Engineer: The target is a Bacteroidales fluoroacetyl-CoA-specific thioesterase-like domain-containing protein, possibly just one domain: MLIFMKTFTQTIHVDSSMTASKLGSGSLNVFATPAMVAWMENTAILSIENLEEGQTTVGIEINVKHLKASKVSEEITFTSTLIRQEKRIYEFEITAHDSKSNLIGSATHKRATVEIERFMRKLDK

The starting binder is a nanobody: QVQLQESGGGLVQPGGSLRLSCAASGSGFLPILDGWYRQPPGKQREWVATIILAGLKTYADSVKGRFAISRDNAKNTVYLQMNDLKPEDTAVYYCNARKNARESWGQGTQVTVSS

The two are predicted to dock like this:
Amino acid sequence: MLIFMKTFTQTIHVDSSMTASKLGSGSLNVFATPAMVAWMENTAILSIENLEEGQTTVGIEINVKHLKASKVSEEITFTSTLIRQEKRIYEFEITAHDSKSNLIGSATHKRATVEIERFMRKLDK
Amino acid sequence: QVQLQESGGGLVQPGGSLRLSCAASGSGFLPILDGWYRQPPGKQREWVATIILAGLKTYADSVKGRFAISRDNAKNTVYLQMNDLKPEDTAVYYCNARKNARESWGQGTQVTVSS
């Protein structure tokens, strides 16, 4: 139970560097969907234990819902739960909540463990 | 295993500026999240700022507008530019780096803001 329920949680304050108008993903000065996705992915990676030297994970799938807009300065709490790990594949459920506990976004996410040198070498073929 | 070393602390008058550096060594790839924390005299360590590898940044309310976090990926170094320093900014400043669940802490650098 506890191994399948490993979680990592982090809280951010929406900064002007991550608005839709700043990132070019929209015209409004609100928390950008691609910024939310970046924080979701970041949060999932931070829950992964026991990677060996020379290993990393690469994202292979993310399905995201952005459910509520957030202003600059709003506090957003991201929680990633590792729901499945089989061989080299990690599967996560990720949520984002504001300071009033409103769900502002959710995602499912999969990542694959790769050997960095081998992975990069294969890209040259 | 990443080893972190802070530098740039010192004694400064109120209204002054300092730039802290956190140099990382011992790892072949970049951390995905870096942060600055501080421990004021007699108080618990508190979060100051975070930057992720994508370049997105977030700050504690007490330092927003005065401090700026940045990262030089080529040098594997994180900076904290501290402007308009106040006596309440006096603390030992620590950097922290994470590339997955594994995290590393620096040894700390003292910042003293005194009139």

Where does it sit?

Analyst: Across the target's helical residues Trp39, Asn42 and Leu46, reaching a strand at His13 and a loop at Ile48. Numbering is sequential along each chain and follows no antibody scheme. All structures and outcomes here are predicted, not measured.

Engineer: Binder Phe29, in CDR1, rests against target Ile116. With Phe29Trp, does the binder hold on any differently?

Analyst: Yes, its predicted hold weakens. Tryptophan finds no stable contact, perhaps because the larger ring fits poorly.

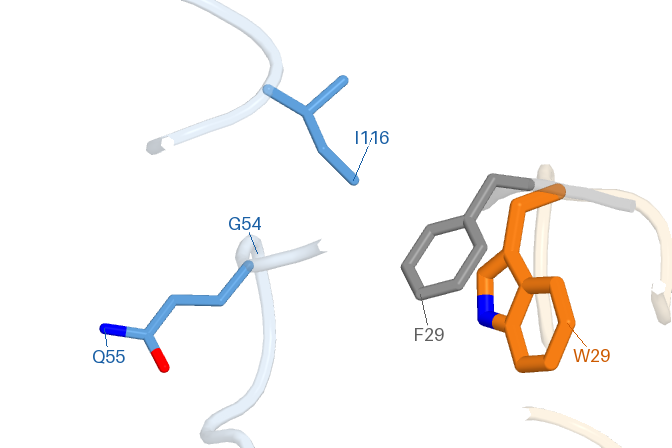
Phe29Trp near target Gln55 and Ile116, with the old side chain gray, the new one orange and target residues blue. Only one of the repeated predictions is pictured each time, with dashes for its possible hydrogen bonds; only those that persist from model to model count as bonds in the text.

Engineer: In CDR2, Thr58 touches target Ile12 and Trp39 and hydrogen-bonds to the His13 backbone. What is the expected affinity change for Thr58Asp?

Analyst: None to speak of, so threonine stays. Aspartate keeps that bond and adds another to His13, but leaves Trp39. Binder Lys57 gains a bond to target Ser17, while binder Tyr59 and Asp61 lose theirs to His13. The gains and losses may cancel.

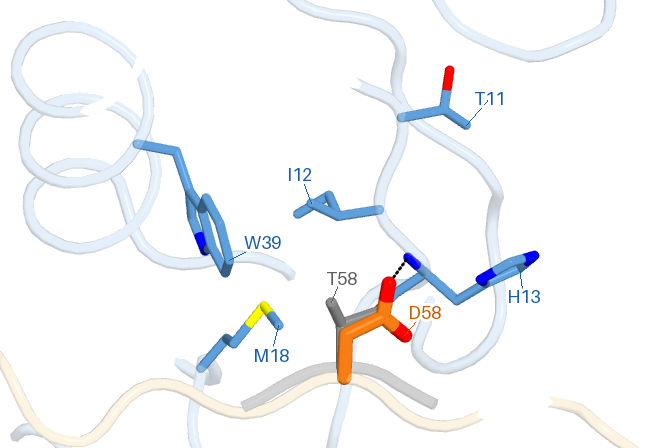
Thr58Asp beside target Ile12, His13 and Trp39.

Engineer: Leu33 in CDR1 lies against target Leu46. How's binding affected by Leu33Ile?

Analyst: Very negatively, in the prediction. The variant cannot be placed reliably, so contacts offer no explanation. Branching next to the backbone may be unwelcome here.

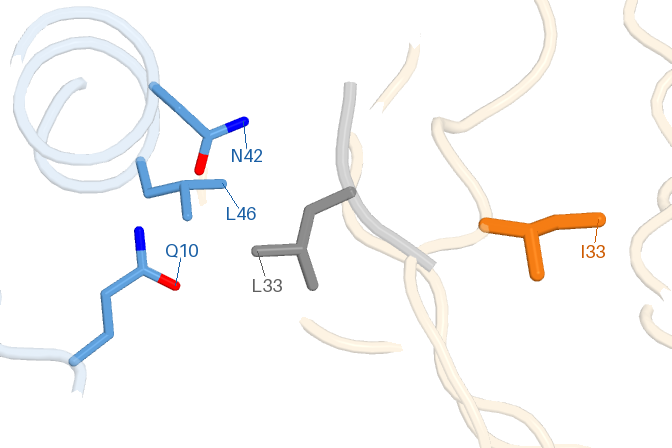
Leu33Ile, overlaid on the earlier design's pose, near target Gln10, Asn42 and Leu46.

Engineer: Leu33Tyr, at that same contact with target Leu46: good idea or bad idea for binding?

Analyst: Good idea: predicted affinity rises, and this becomes the incumbent. Tyrosine still meets Leu46, while binder Arg98 leaves target Phe8. The ring may cover the leucine better, though no new contact accounts for the gain.

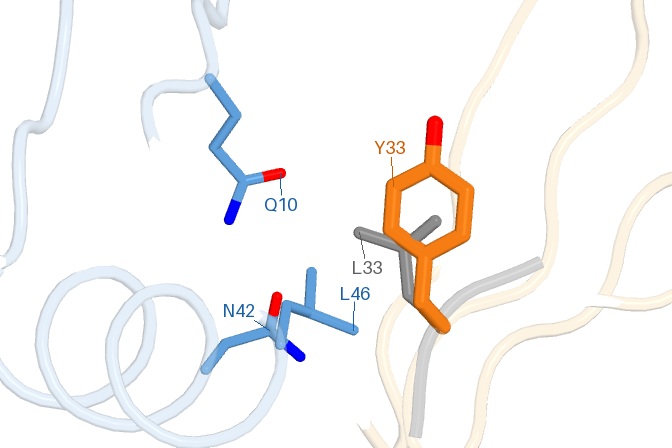
Leu33Tyr beside target Gln10, Asn42 and Leu46.

Engineer: Asn100 in CDR3 touches target Ile48 and Leu51. Tag Asn100Gly as better, worse or tie.

Analyst: Worse, by a large predicted margin, with no dependable placement on the target. Glycine removes the side chain and adds flexibility, either of which could unsettle CDR3.

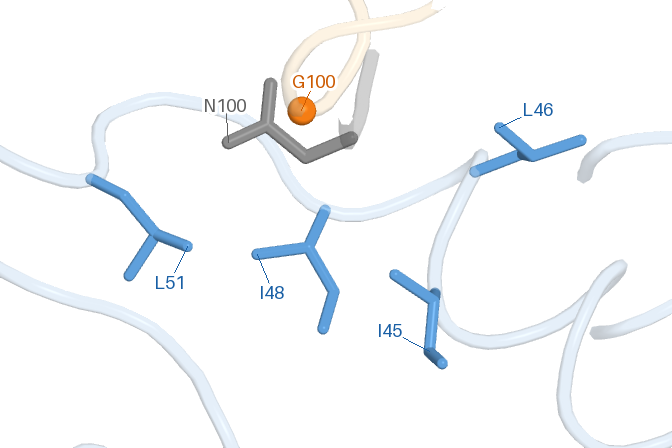
Asn100Gly, overlaid on the earlier design's pose, near target Ile48 and Leu51.

Engineer: In CDR2, Lys57 bonds through its backbone to target Ser17. Would Lys57Ala bind better or worse than the incumbent?

Analyst: Neither; it is predicted to bind about the same, so lysine stays. Alanine only grazes target Asp15, Ser17 and Met18. The lysine side chain probably contributes little.

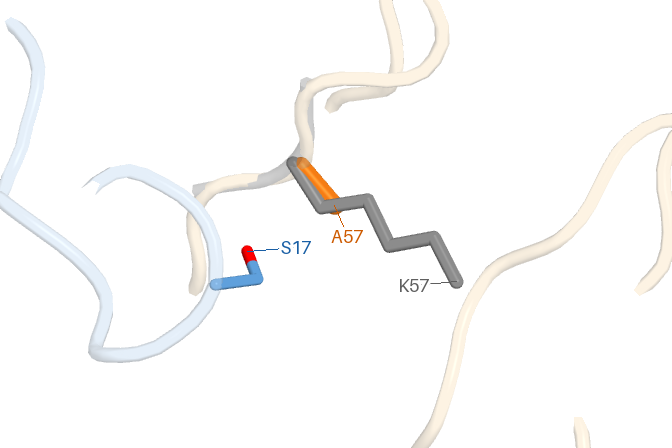
Lys57Ala beside target Ser17.

Engineer: Ile52 in CDR2 sits against target Trp39 and Asn42. Does Ile52Val change the binder's hold?

Analyst: Yes, the modelled hold falls sharply, and the binding position becomes uncertain. Valine is one carbon smaller, suggesting that this spot needs precise filling.

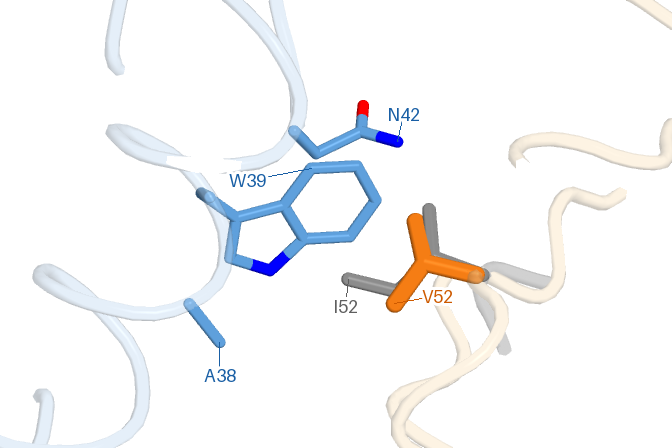
Ile52Val near target Ala38, Trp39 and Asn42.

Engineer: Ile32 in CDR1 touches target Asn42, Ile45 and Leu46, and its backbone bonds to Asn42. What affinity change is expected for Ile32His?

Analyst: A predicted increase, so His32 joins Tyr33 in the incumbent. It keeps the backbone bond, but its packing narrows to Ile45. Binder Arg98 regains target Phe8, binder Phe29 leaves target Ile116, and binder Ala101 loses its backbone bond to target Leu46. A more polar ring may suit this spot, but the contacts don't explain the gain.

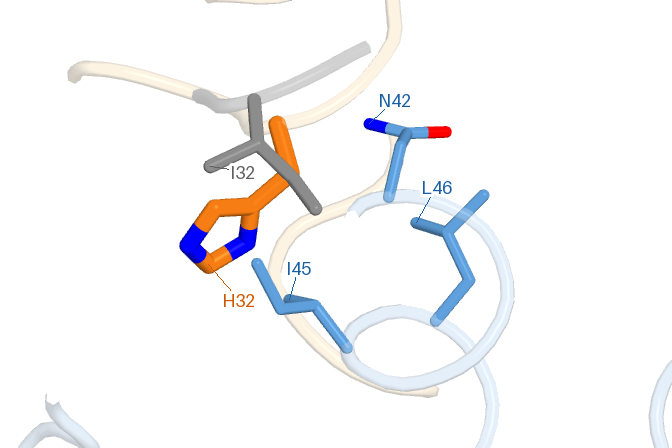
Ile32His beside target Asn42, Ile45 and Leu46.

Engineer: Tyr59 in CDR2 leans on target Asp15, and its backbone bonds to target His13. How's binding affected by Tyr59Glu?

Analyst: Negatively, as modelled. Both contacts go, and glutamate puts a negative charge near Asp15, which probably repels it.

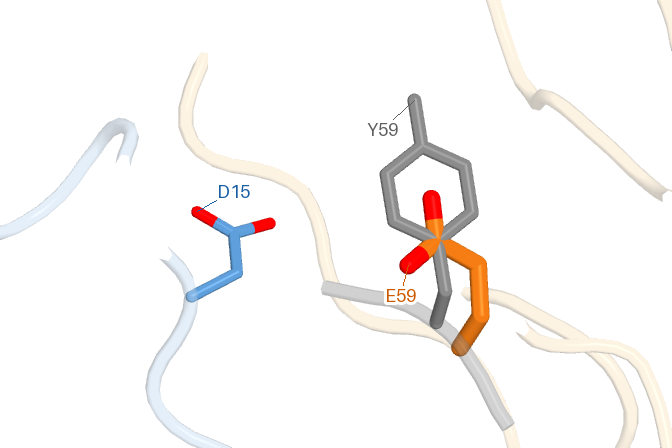
Tyr59Glu beside target Asp15.

Engineer: Arg98 in CDR3 lies against target Phe8 and Leu46. Is Arg98Trp a good or bad idea for binding?

Analyst: Bad idea; predicted binding drops steeply. Tryptophan keeps both partners, and binder Phe29 regains target Ile116, but binder Asn100 and Ala101 lose their packing and backbone bond, respectively, with target Ile48. The rigid ring may push CDR3 off that loop.

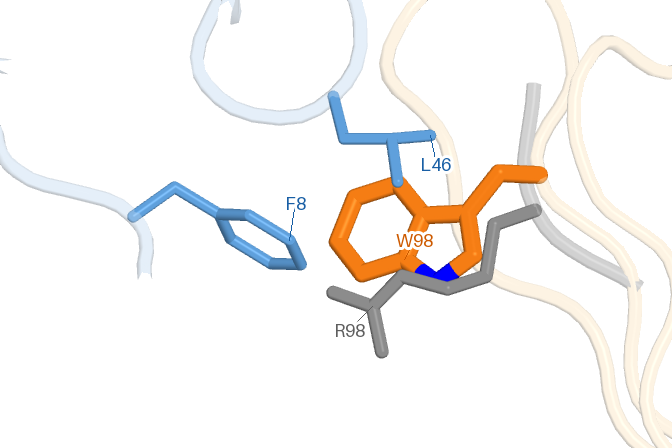
Arg98Trp beside target Phe8 and Leu46.

Engineer: Binder Tyr33 touches target Leu46. Is Tyr33Lys better, worse or a tie?

Analyst: A predicted tie, so tyrosine remains. Lysine keeps the Leu46 contact and hydrogen-bonds to target Gln10, which may make up for the missing ring.

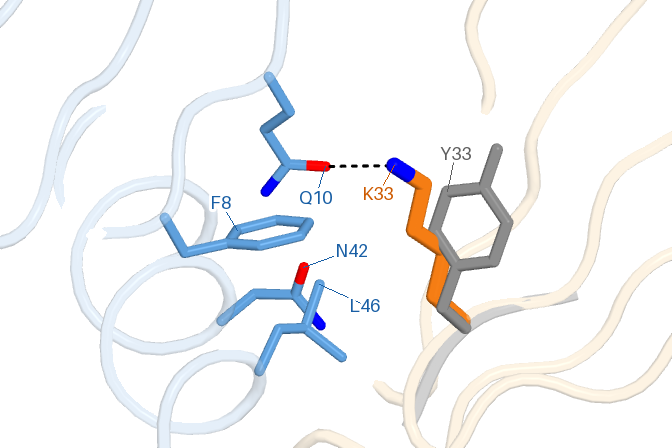
Tyr33Lys near target Gln10 and Leu46.

Engineer: Binder Thr58 still meets target Ile12 and Trp39 and bonds to the His13 backbone. Would Thr58Ile bind better or worse than the incumbent?

Analyst: Far worse, by prediction. Isoleucine keeps the packing but has no hydroxyl for the bond. Binder Tyr59 and Asp61 also lose their His13 bonds, and binder Thr50 loses a contact with Trp39. Since aspartate is tolerated, hydrogen bonding from this position seems important.

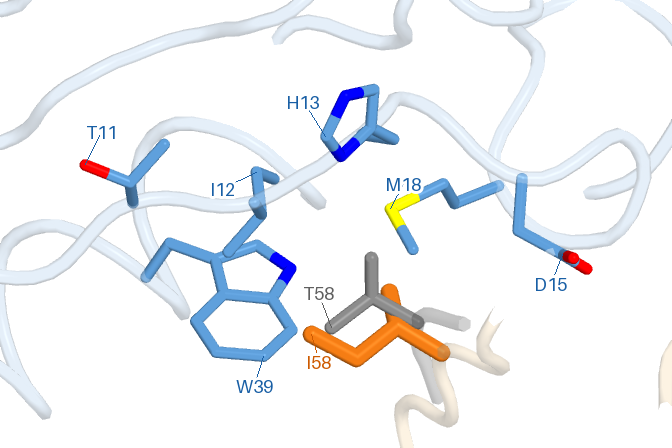
Thr58Ile beside target Ile12, His13 and Trp39.

Engineer: Back to binder Tyr59, on target His13 and Asp15. Does the Tyr59Leu variant hold on any differently?

Analyst: Yes, it is expected to hold less well. Leucine only brushes His13, although binder Asp61 now rests against that residue. With an uncharged replacement also faring worse, the ring itself probably helps, perhaps by positioning the backbone bond.

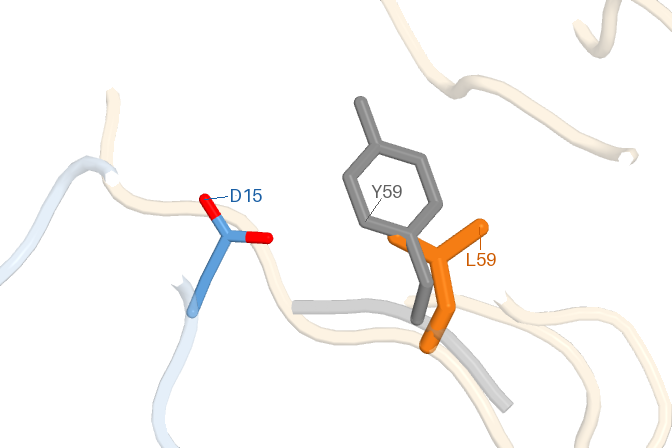
Tyr59Leu beside target Asp15.

Engineer: What is the expected affinity change for Tyr33Met, replacing the binder's ring against target Leu46?

Analyst: A computed decrease. Methionine still reaches Leu46, but binder Thr50 leaves target Trp39. A flexible chain may fall short with neither tyrosine's broad face nor lysine's bond to target Gln10.

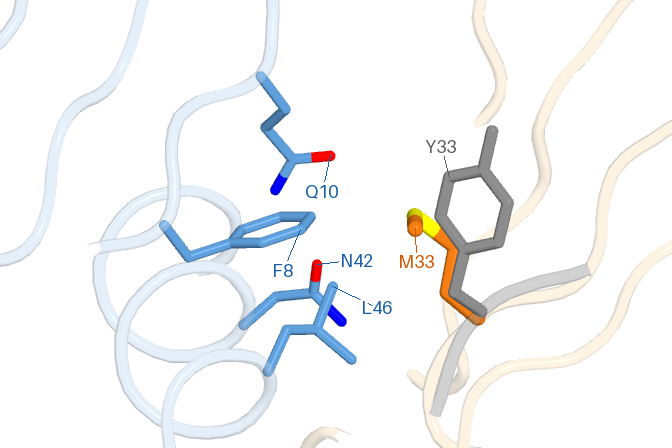
Tyr33Met near target Gln10 and Leu46.

Engineer: Binder Ile52 still touches target Trp39 and Asn42. How's binding affected by Ile52Val now that the incumbent carries His32?

Analyst: Very negatively again, in the prediction. This time valine retains both partners, but binder Thr50, Leu56 and Lys64 lose contacts with target Trp39, Ala35 and Ser73, respectively. The smaller side chain may alter how this whole stretch sits.

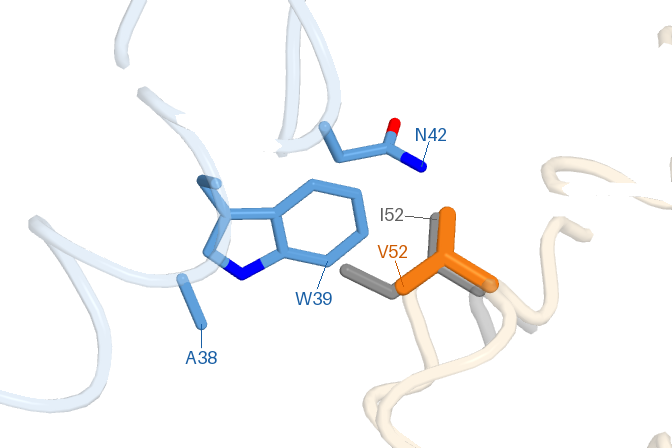
Ile52Val beside target Ala38, Trp39 and Asn42.

Engineer: And Ile52Leu, against the same target Trp39 and Asn42: good idea or bad?

Analyst: Bad idea; computed binding drops a long way. Leucine touches both, but binder Asp61 loses its bond to target His13. Leucine matches isoleucine in size, so shape probably matters too, though the contacts hardly explain so large a drop.

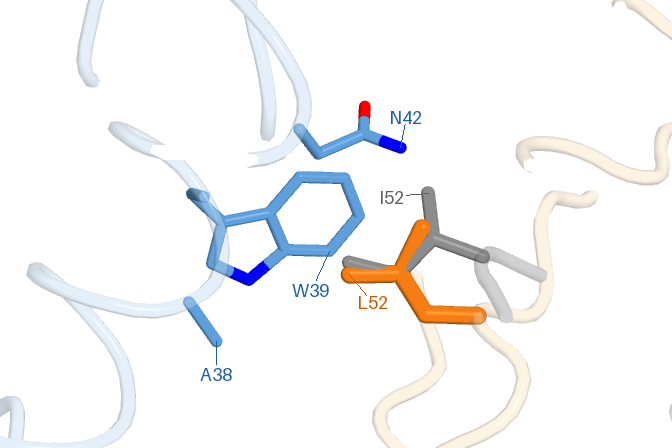
Ile52Leu beside target Ala38, Trp39 and Asn42.

Engineer: Which design comes out best overall?

Analyst: Ile32His+Leu33Tyr, predicted to bind far better than the start, with a confidently modelled interface: QVQLQESGGGLVQPGGSLRLSCAASGSGFLPHYDGWYRQPPGKQREWVATIILAGLKTYADSVKGRFAISRDNAKNTVYLQMNDLKPEDTAVYYCNARKNARESWGQGTQVTVSS

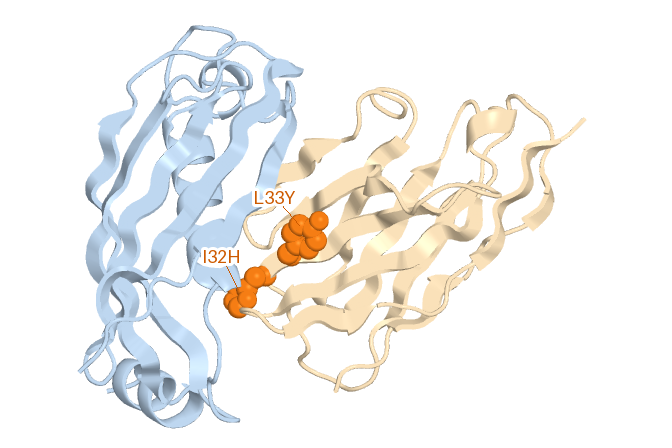
The final complex, with the target pale blue, the binder pale orange and the Ile32His+Leu33Tyr side chains as orange spheres.

Engineer: What does this target want from a binder?

Analyst: In CDR1, the predictions favor rings with polar groups: His32 against target Ile45, and Tyr33 against target Leu46, where lysine does about as well.

In CDR2, they favor isoleucine's particular shape at 52 against target Trp39, a hydrogen-bonding threonine or aspartate at 58 for the target's His13 backbone, and tyrosine at 59. Position 57 tolerates alanine. Binder Thr50 and Leu56 also contact Trp39, and framework Trp47, Asp61 and Lys64 reach the target's strands, though none of these five is varied.

In CDR3, they favor Arg98 against target Phe8 and Leu46, with binder Asn100 and the Ala101 backbone holding target Ile48.

On the binder, the predictions argue against tryptophan at 29 or 98, isoleucine or methionine at 33, valine or leucine at 52, isoleucine at 58, glutamate or leucine at 59, and glycine at 100. Even replacements that look conservative can carry a large predicted cost here.